# Side-chain substitutions in a minibinder against a bacterial kinase

A binder at this site on a bacterial kinase faced a mixed chemical surface: exposed nonpolar side chains and threonine hydroxyls, bordered by lysines and arginines. Covering nonpolar groups releases water favorably, but any polar group buried with them needs a new partner.

Target sequence: MAGQLVIFVGLQAAGKSSFFRERFASTHAHVSKDLMPRAARDKESRQLAQIEQALLIGQPVVVDNTNPRAADRAPLIELARRYEARVVGYFFEPGIQDSLRRNAAREPQVPKVAIFTTAKKLQPPSFEEGFDEIHDVRLAEGGGFSVAQRAR

Starting binder, 91 residues: QEFDLDFLDRELLRRLQRFFTDEQLRIIYKEIEERYEEARRRNGGNVDLEDLEDEIFEEFEDAFGGDDDEELVDAFRPFLRRAFERIREQQ

Predicted complex (target, then binder):
Amino acid sequence: MAGQLVIFVGLQAAGKSSFFRERFASTHAHVSKDLMPRAARDKESRQLAQIEQALLIGQPVVVDNTNPRAADRAPLIELARRYEARVVGYFFEPGIQDSLRRNAAREPQVPKVAIFTTAKKLQPPSFEEGFDEIHDVRLAEGGGFSVAQRAR
Amino acid sequence: QEFDLDFLDRELLRRLQRFFTDEQLRIIYKEIEERYEEARRRNGGNVDLEDLEDEIFEEFEDAFGGDDDEELVDAFRPFLRRAFERIREQQ
Repeated sequence: MAGQLVIFVGLQAAGKSSFFRERFASTHAHVSKDLMPRAARDKESRQLAQIEQALLIGQPVVVDNTNPRAADRAPLIELARRYEARVVGYFFEPGIQDSLRRNAAREPQVPKVAIFTTAKKLQPPSFEEGFDEIHDVRLAEGGGFSVAQRAR
Repeated sequence: QEFDLDFLDRELLRRLQRFFTDEQLRIIYKEIEERYEEARRRNGGNVDLEDLEDEIFEEFEDAFGGDDDEELVDAFRPFLRRAFERIREQQ
């Protein structure tokens, strides 16, 4: 069976890693720049290699990064298409104040400038990019996630 | 408004404003100030500005992703240096 490439899109501290653990950890490989040494060079090339390895063997894989711009997502989508993998996006509803609050409560924290920078760059994913599915994710007030598949 | 951004020269401020609101710049400045004071307490009242700059950039480099906007990265280093100068002047 052809593989699946899942691309998360959202701010730091938007709940992406928690969402991965809840919905994908038992079935999908986890690719994240946060799992690499902080000082590591060529993180982009290493990440593409990890993704390609999973796609080659038909293993579904989640790319758990901010992935803010269409230009950032394009090489991932192109790679998935080469292996005829299904491309699925999860857009975490941006909220700067919510991300600042969650970031302050976690370890390790990112600098606030990173959250502001990502928020400025963020382009909601669109089907024109080549996604087969797009899902919109919101954190519920009582905890948990609300997920709605976006209509074409 | 707690303080004026006029300590930044006009061209540098314009470059930063492409990415951040004035309120966000004040928040970032406050975060830099907290890091400066933390380093000062850590080192018995002395701050090695080159070491602190490198420490902050190491953290921010992860956040910028290496593929991030070169214009922002190029503006942020002078912003840090001007912020440090202002913080010292207020000591």

The starting binder laid Phe20, Ile27, Ile28 and Phe60 over a patch formed by target Pro111, Val113 and Phe116. Each mutant was built on, and compared with, the best design up to that point, called the reference. All structures and effects on binding came from computation, and none from experiment.

## 1. D62G + L72V

The D62G + L72V mutant scored below the starting design. Glycine removed the salt bridge between binder Asp62 and target Arg38, while the shorter Val72 hardly reached target Thr117, against which leucine had rested. Either loss could have contributed, as could glycine's tendency to loosen a helix.

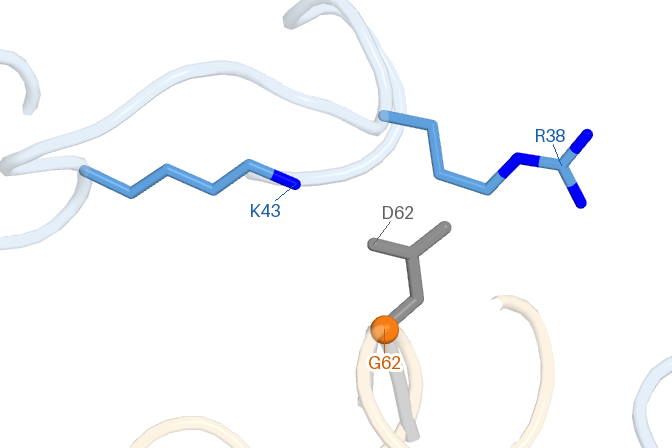
D62G is shown near target Arg38 and Lys43, with the old side chain gray, the new one orange and target residues blue. Each close-up shows one of several predicted models, with close polar atoms joined by dashes; a bond that most other predictions lack is treated as absent in the text.

## 2. Q24R

Computed binding went down sharply with Q24R. Gln24, in the binder's second helix, had lain against target Phe116, but the mutant could not be placed reliably. A longer, positive side chain may have suited this lysine-rich neighborhood poorly.

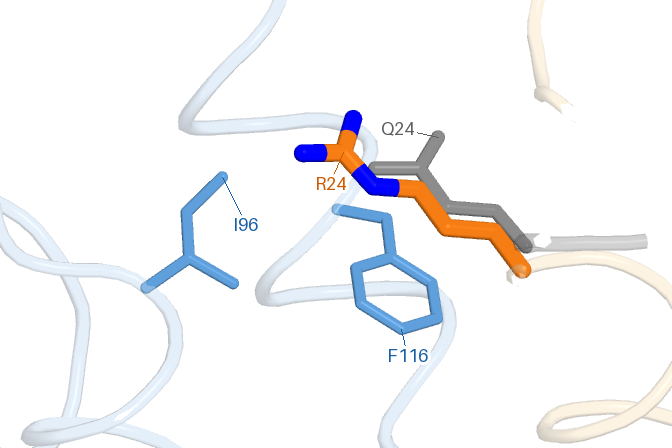
Q24R is shown with target Ile96 and Phe116.

## 3. F20Y

F20Y scored above the reference and was carried forward. The ring of this binder loop residue stayed against target Val113 and Phe116, and now also touched and hydrogen-bonded to Thr117. Nearby, binder Arg18 gained a backbone hydrogen bond to target Lys120. Tyrosine probably helped by offering the threonine a polar partner while preserving the aromatic contact.

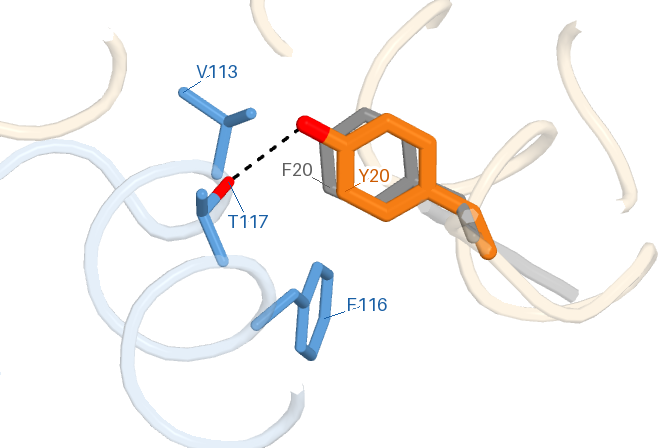
F20Y is shown with target Val113, Phe116 and Thr117.

## 4. R82A

R82A left computed binding essentially unchanged and was not kept. Neither arginine nor alanine at this position in the binder's fourth helix made lasting contact with the kinase.

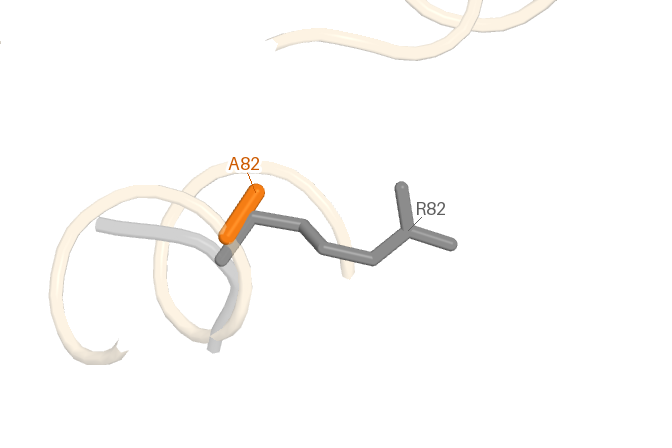
R82A is shown, with no target residue near enough to draw.

## 5. I27F + R35G

With I27F + R35G, the binder scored far below the reference. Its Ile27 had contacted target Lys112 and Phe116, and its Arg35 had grazed target Pro111. No dependable arrangement emerged for the mutant, so the cause remained uncertain. The larger ring may have crowded the interface, or glycine may have destabilized the second helix.

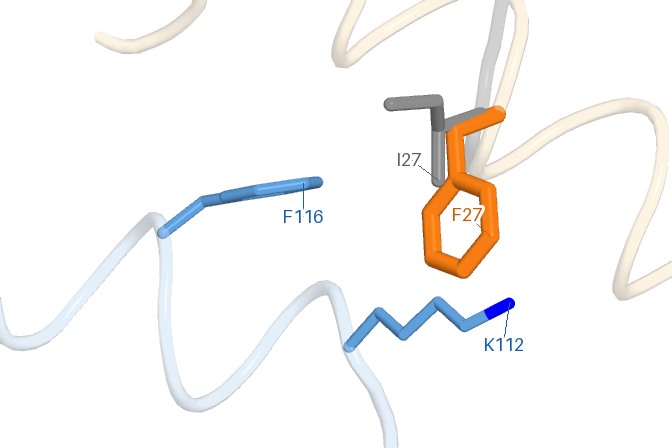
I27F is overlaid on the earlier design's pose, with target Lys112 and Phe116.

## 6. E59A + F60V

Computed binding went up with E59A + F60V, and both substitutions joined F20Y in the reference. The two smaller side chains in the third helix still met target Pro111. Position 60 gave up its contact with target Val113, while binder Phe64 gained contacts with Val113 and Thr117. Less bulk or less charge beside the proline may have let the helix settle better, but neither substitution was tested alone.

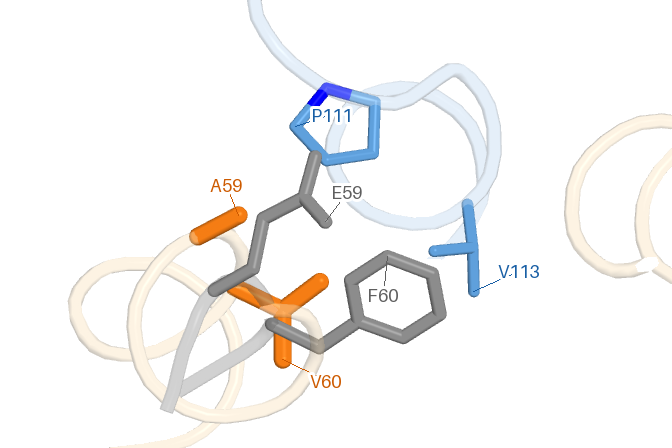
E59A + F60V is shown with target Pro111 and Val113.

## 7. Y20I + F64Y

Y20I + F64Y scored below the reference. Binder Ile20 only brushed target Phe116 and Thr117 and lacked tyrosine's hydrogen bond. Binder Tyr64 formed its own hydrogen bond to Thr117, and the binder shifted, restoring the salt bridge from its Asp62 to target Arg38. These gains plausibly failed to offset the loss of Tyr20, although the two substitutions were not separated.

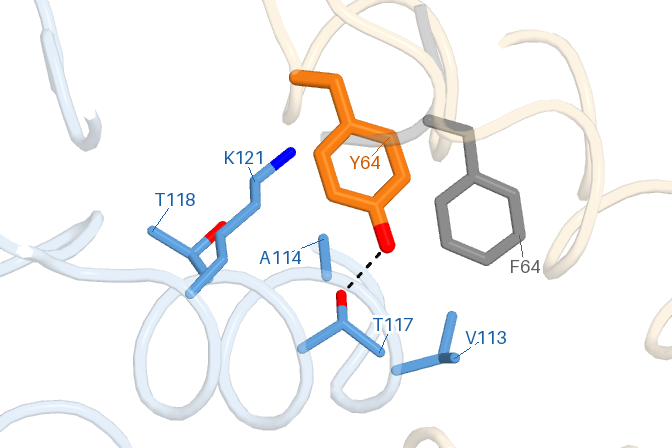
F64Y is shown with target Val113, Ala114, Thr117, Thr118 and Lys121, the old binder overlaid on the new pose.

## 8. G65E

G65E sent computed binding down steeply. Binder Gly65 had no persistent target contact, and the mutant's placement was unreliable, so contacts offered no explanation. Near the end of the third helix, glycine may have allowed a backbone geometry unfavorable for glutamate.

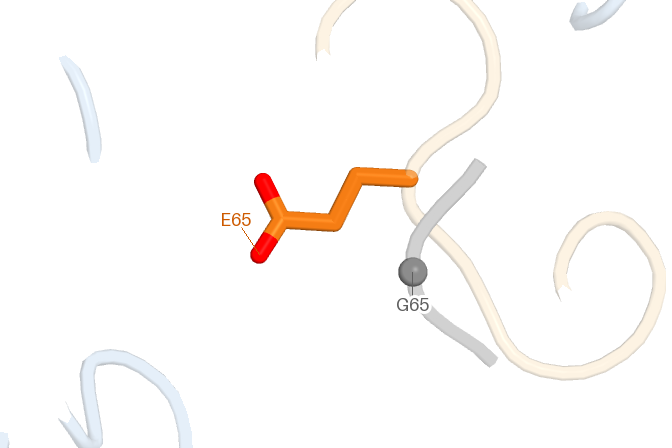
G65E is overlaid on the earlier design's pose, with no target residue near enough to draw.

## 9. F64Q + D67E

The F64Q + D67E mutant scored about level with the reference and was not adopted. Binder Gln64 lay against target Lys121 instead of Val113 and Thr117, while Glu67 just reached target Arg69 and Asp72. Binder Val60 switched from target Pro111 to Val113, perhaps compensating for the missing ring.

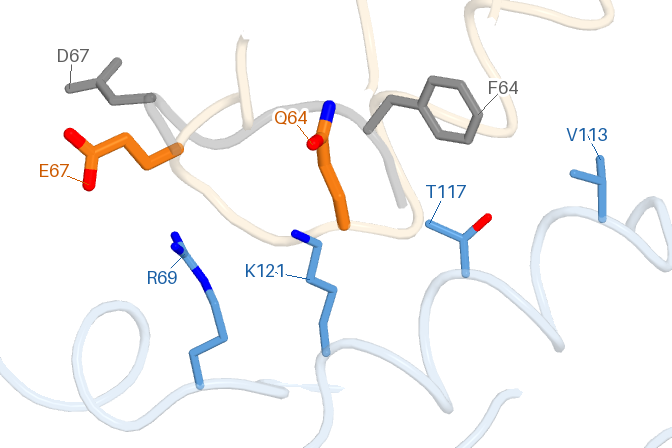
F64Q + D67E is shown with target Arg69, Val113, Thr117 and Lys121.

## 10. F19Y

Computed binding held steady with F19Y, and the reference stood. Either ring in the binder's first helix only skimmed target Lys120, and the added hydroxyl found no hydrogen-bond partner on the kinase.

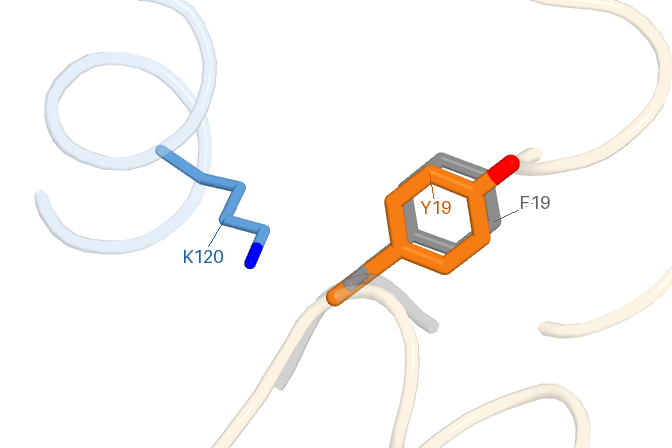
F19Y is shown with target Lys120.

## 11. I28T

I28T made no appreciable difference to computed binding and was set aside. Binder Thr28 kept isoleucine's contact with target Val113 but lost that with Phe116. Other binder residues also covered Phe116, which may explain why a smaller, more polar side chain was tolerated.

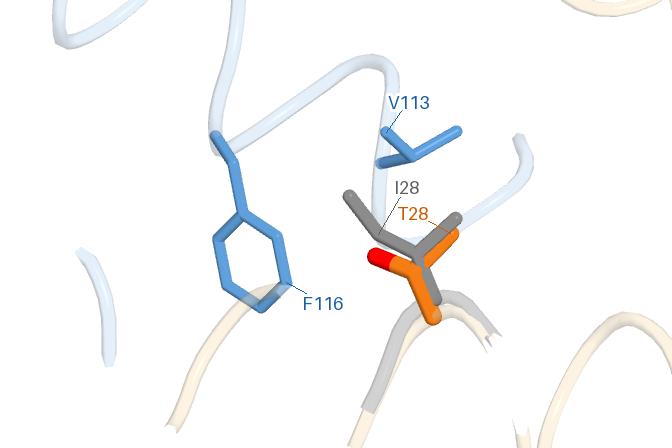
I28T is shown with target Val113 and Phe116.

## 12. D62N

D62N scored on a par with the reference, which was retained. Binder Asp62 had sat near the similarly charged target Asp34, whereas neutral asparagine hydrogen-bonded to it. Binder Glu61 also gained a salt bridge with target Lys43. These apparently favorable changes brought no clear benefit, possibly because water competed for the same groups.

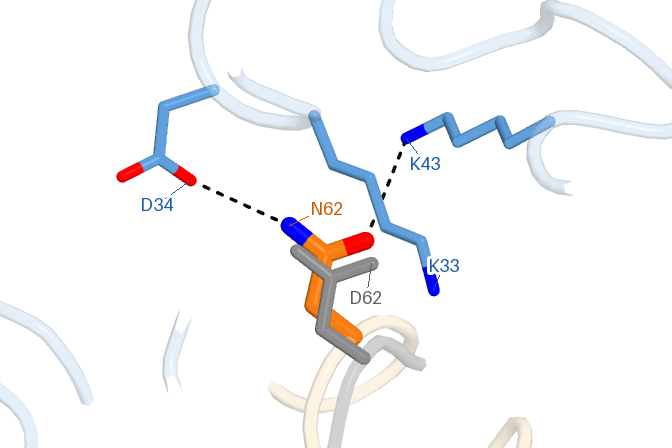
D62N is shown with target Lys33, Asp34 and Lys43.

## 13. Q24Y + I28Y

For Q24Y + I28Y, computed binding went down by a wide margin. Both tyrosines kept their predecessors' partners, target Phe116 for position 24 and Val113 and Phe116 for position 28. However, binder Tyr20 lost its packing against target Phe116 and Thr117, suggesting that the added bulk displaced it. New salt bridges to target Arg38 and Lys43 did not rescue the mutant.

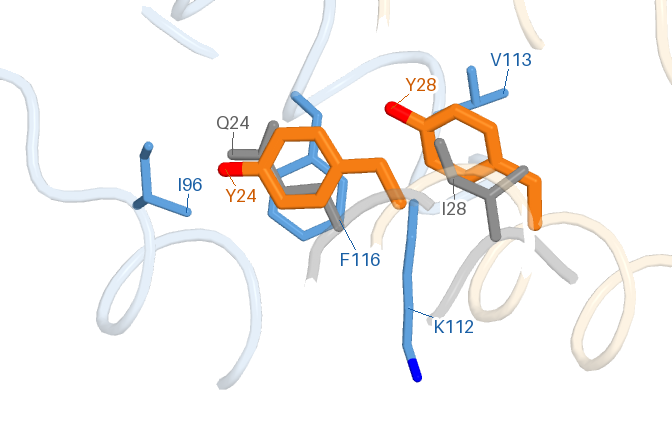
Q24Y + I28Y is shown with target Ile96, Lys112, Val113 and Phe116.

## 14. D69Y

The D69Y mutant roughly matched the reference and was not kept. Asp69, in a binder loop, had formed salt bridges with target Arg69 and Lys121, while tyrosine made no stable contact. The bridges may have contributed little, or a new backbone hydrogen bond between binder Gly65 and target Lys121 may have compensated.

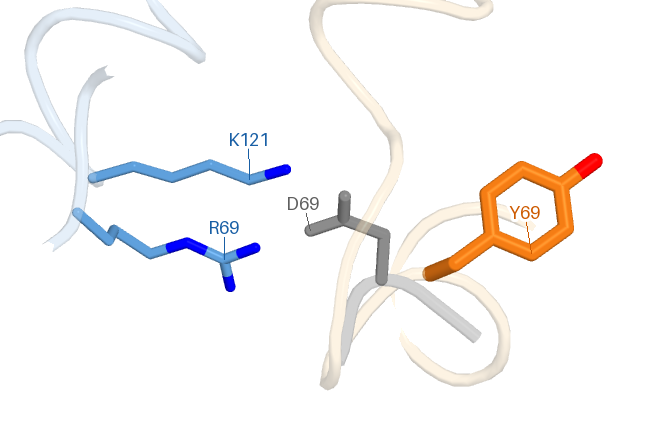
D69Y is shown with target Arg69 and Lys121.

## 15. A59M + F76W

A59M + F76W brought computed binding down. Binder position 59 still touched target Pro111, and position 76 still touched target Val113, so the contacts did not account for the decline. Both side chains grew without gaining partners, which made crowding a possible cause.

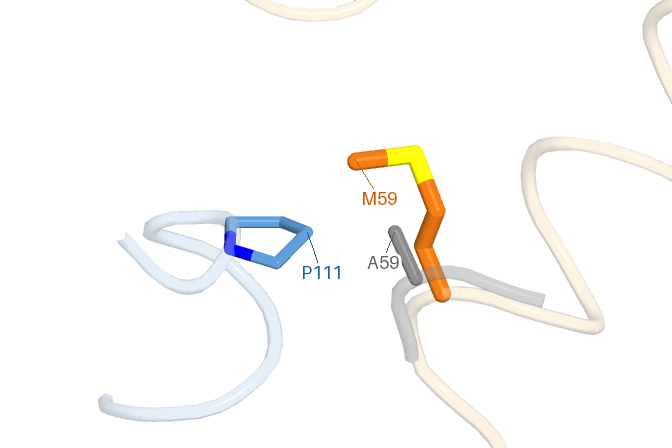
A59M is shown with target Pro111.

## 16. I28V + A59S

With I28V + A59S, computed binding stayed about the same, and the reference remained. Binder Val28 preserved the contacts with target Val113 and Phe116, and Ser59 the contact with target Pro111. These modest changes in size apparently left the fit intact.

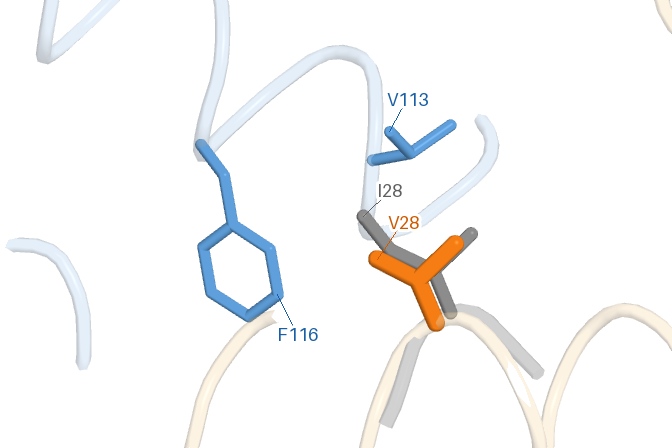
I28V is shown with target Val113 and Phe116.

## 17. E31G

E31G scored far below the reference. Binder Glu31 had rested against target Pro111 and Lys112 and hydrogen-bonded to the backbone of Lys112 and Val113. Glycine lost all these contacts, and the binder shifted. The carboxylate had probably capped the start of the target helix, where backbone NH groups lack partners within the helix. Glycine may also have weakened the binder's own helix.

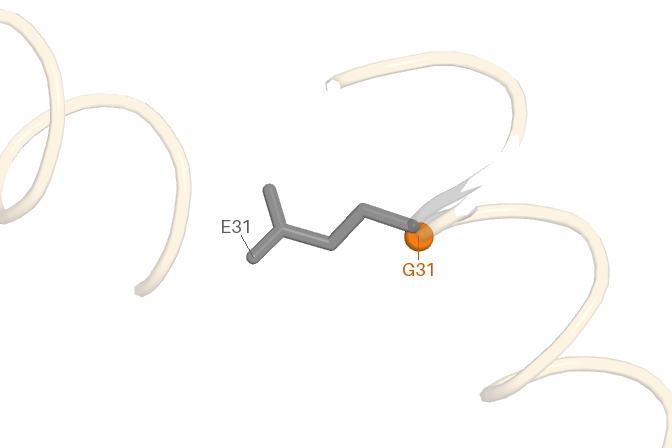
E31G is shown with the old binder overlaid on the new pose and no target residue near enough to draw.

## The resulting design and what the predictions favored

The best design was mutant 6, carrying F20Y + E59A + F60V. It scored far above the starting binder, and its interface was predicted with confidence.

Final sequence: QEFDLDFLDRELLRRLQRFYTDEQLRIIYKEIEERYEEARRRNGGNVDLEDLEDEIFEAVEDAFGGDDDEELVDAFRPFLRRAFERIREQQ

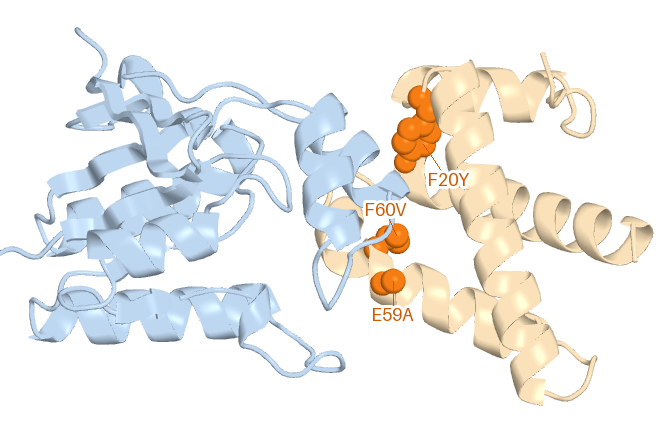
The final complex is shown with the target pale blue, the binder pale orange and side chains that differ from the start as orange spheres.

The predictions favored nonpolar cover over target Pro111, Val113 and Phe116, together with two well-placed polar groups. Binder position 20 did best with tyrosine, which combined ring packing with a hydrogen bond to target Thr117. Position 31 favored glutamate, an acceptor for the exposed backbone of target Lys112 and Val113. Compact residues at binder positions 59 and 60 were favored as a pair beside the proline.

Binder Gln24, Ile27, Ile28, Ala63, Phe64 and Phe76 completed the cover. Position 28 tolerated threonine or, in a double mutant, valine, and position 64 accepted glutamine alongside D67E. Adding or removing peripheral salt bridges was a poor guide to computed binding.

The predictions argued against arginine at binder position 24, glycine at 31 and glutamate in place of Gly65. They also disfavored extra bulk at positions 24, 27, 28, 59 and 76, although the evidence on aromatic and methionine replacements came only from paired substitutions.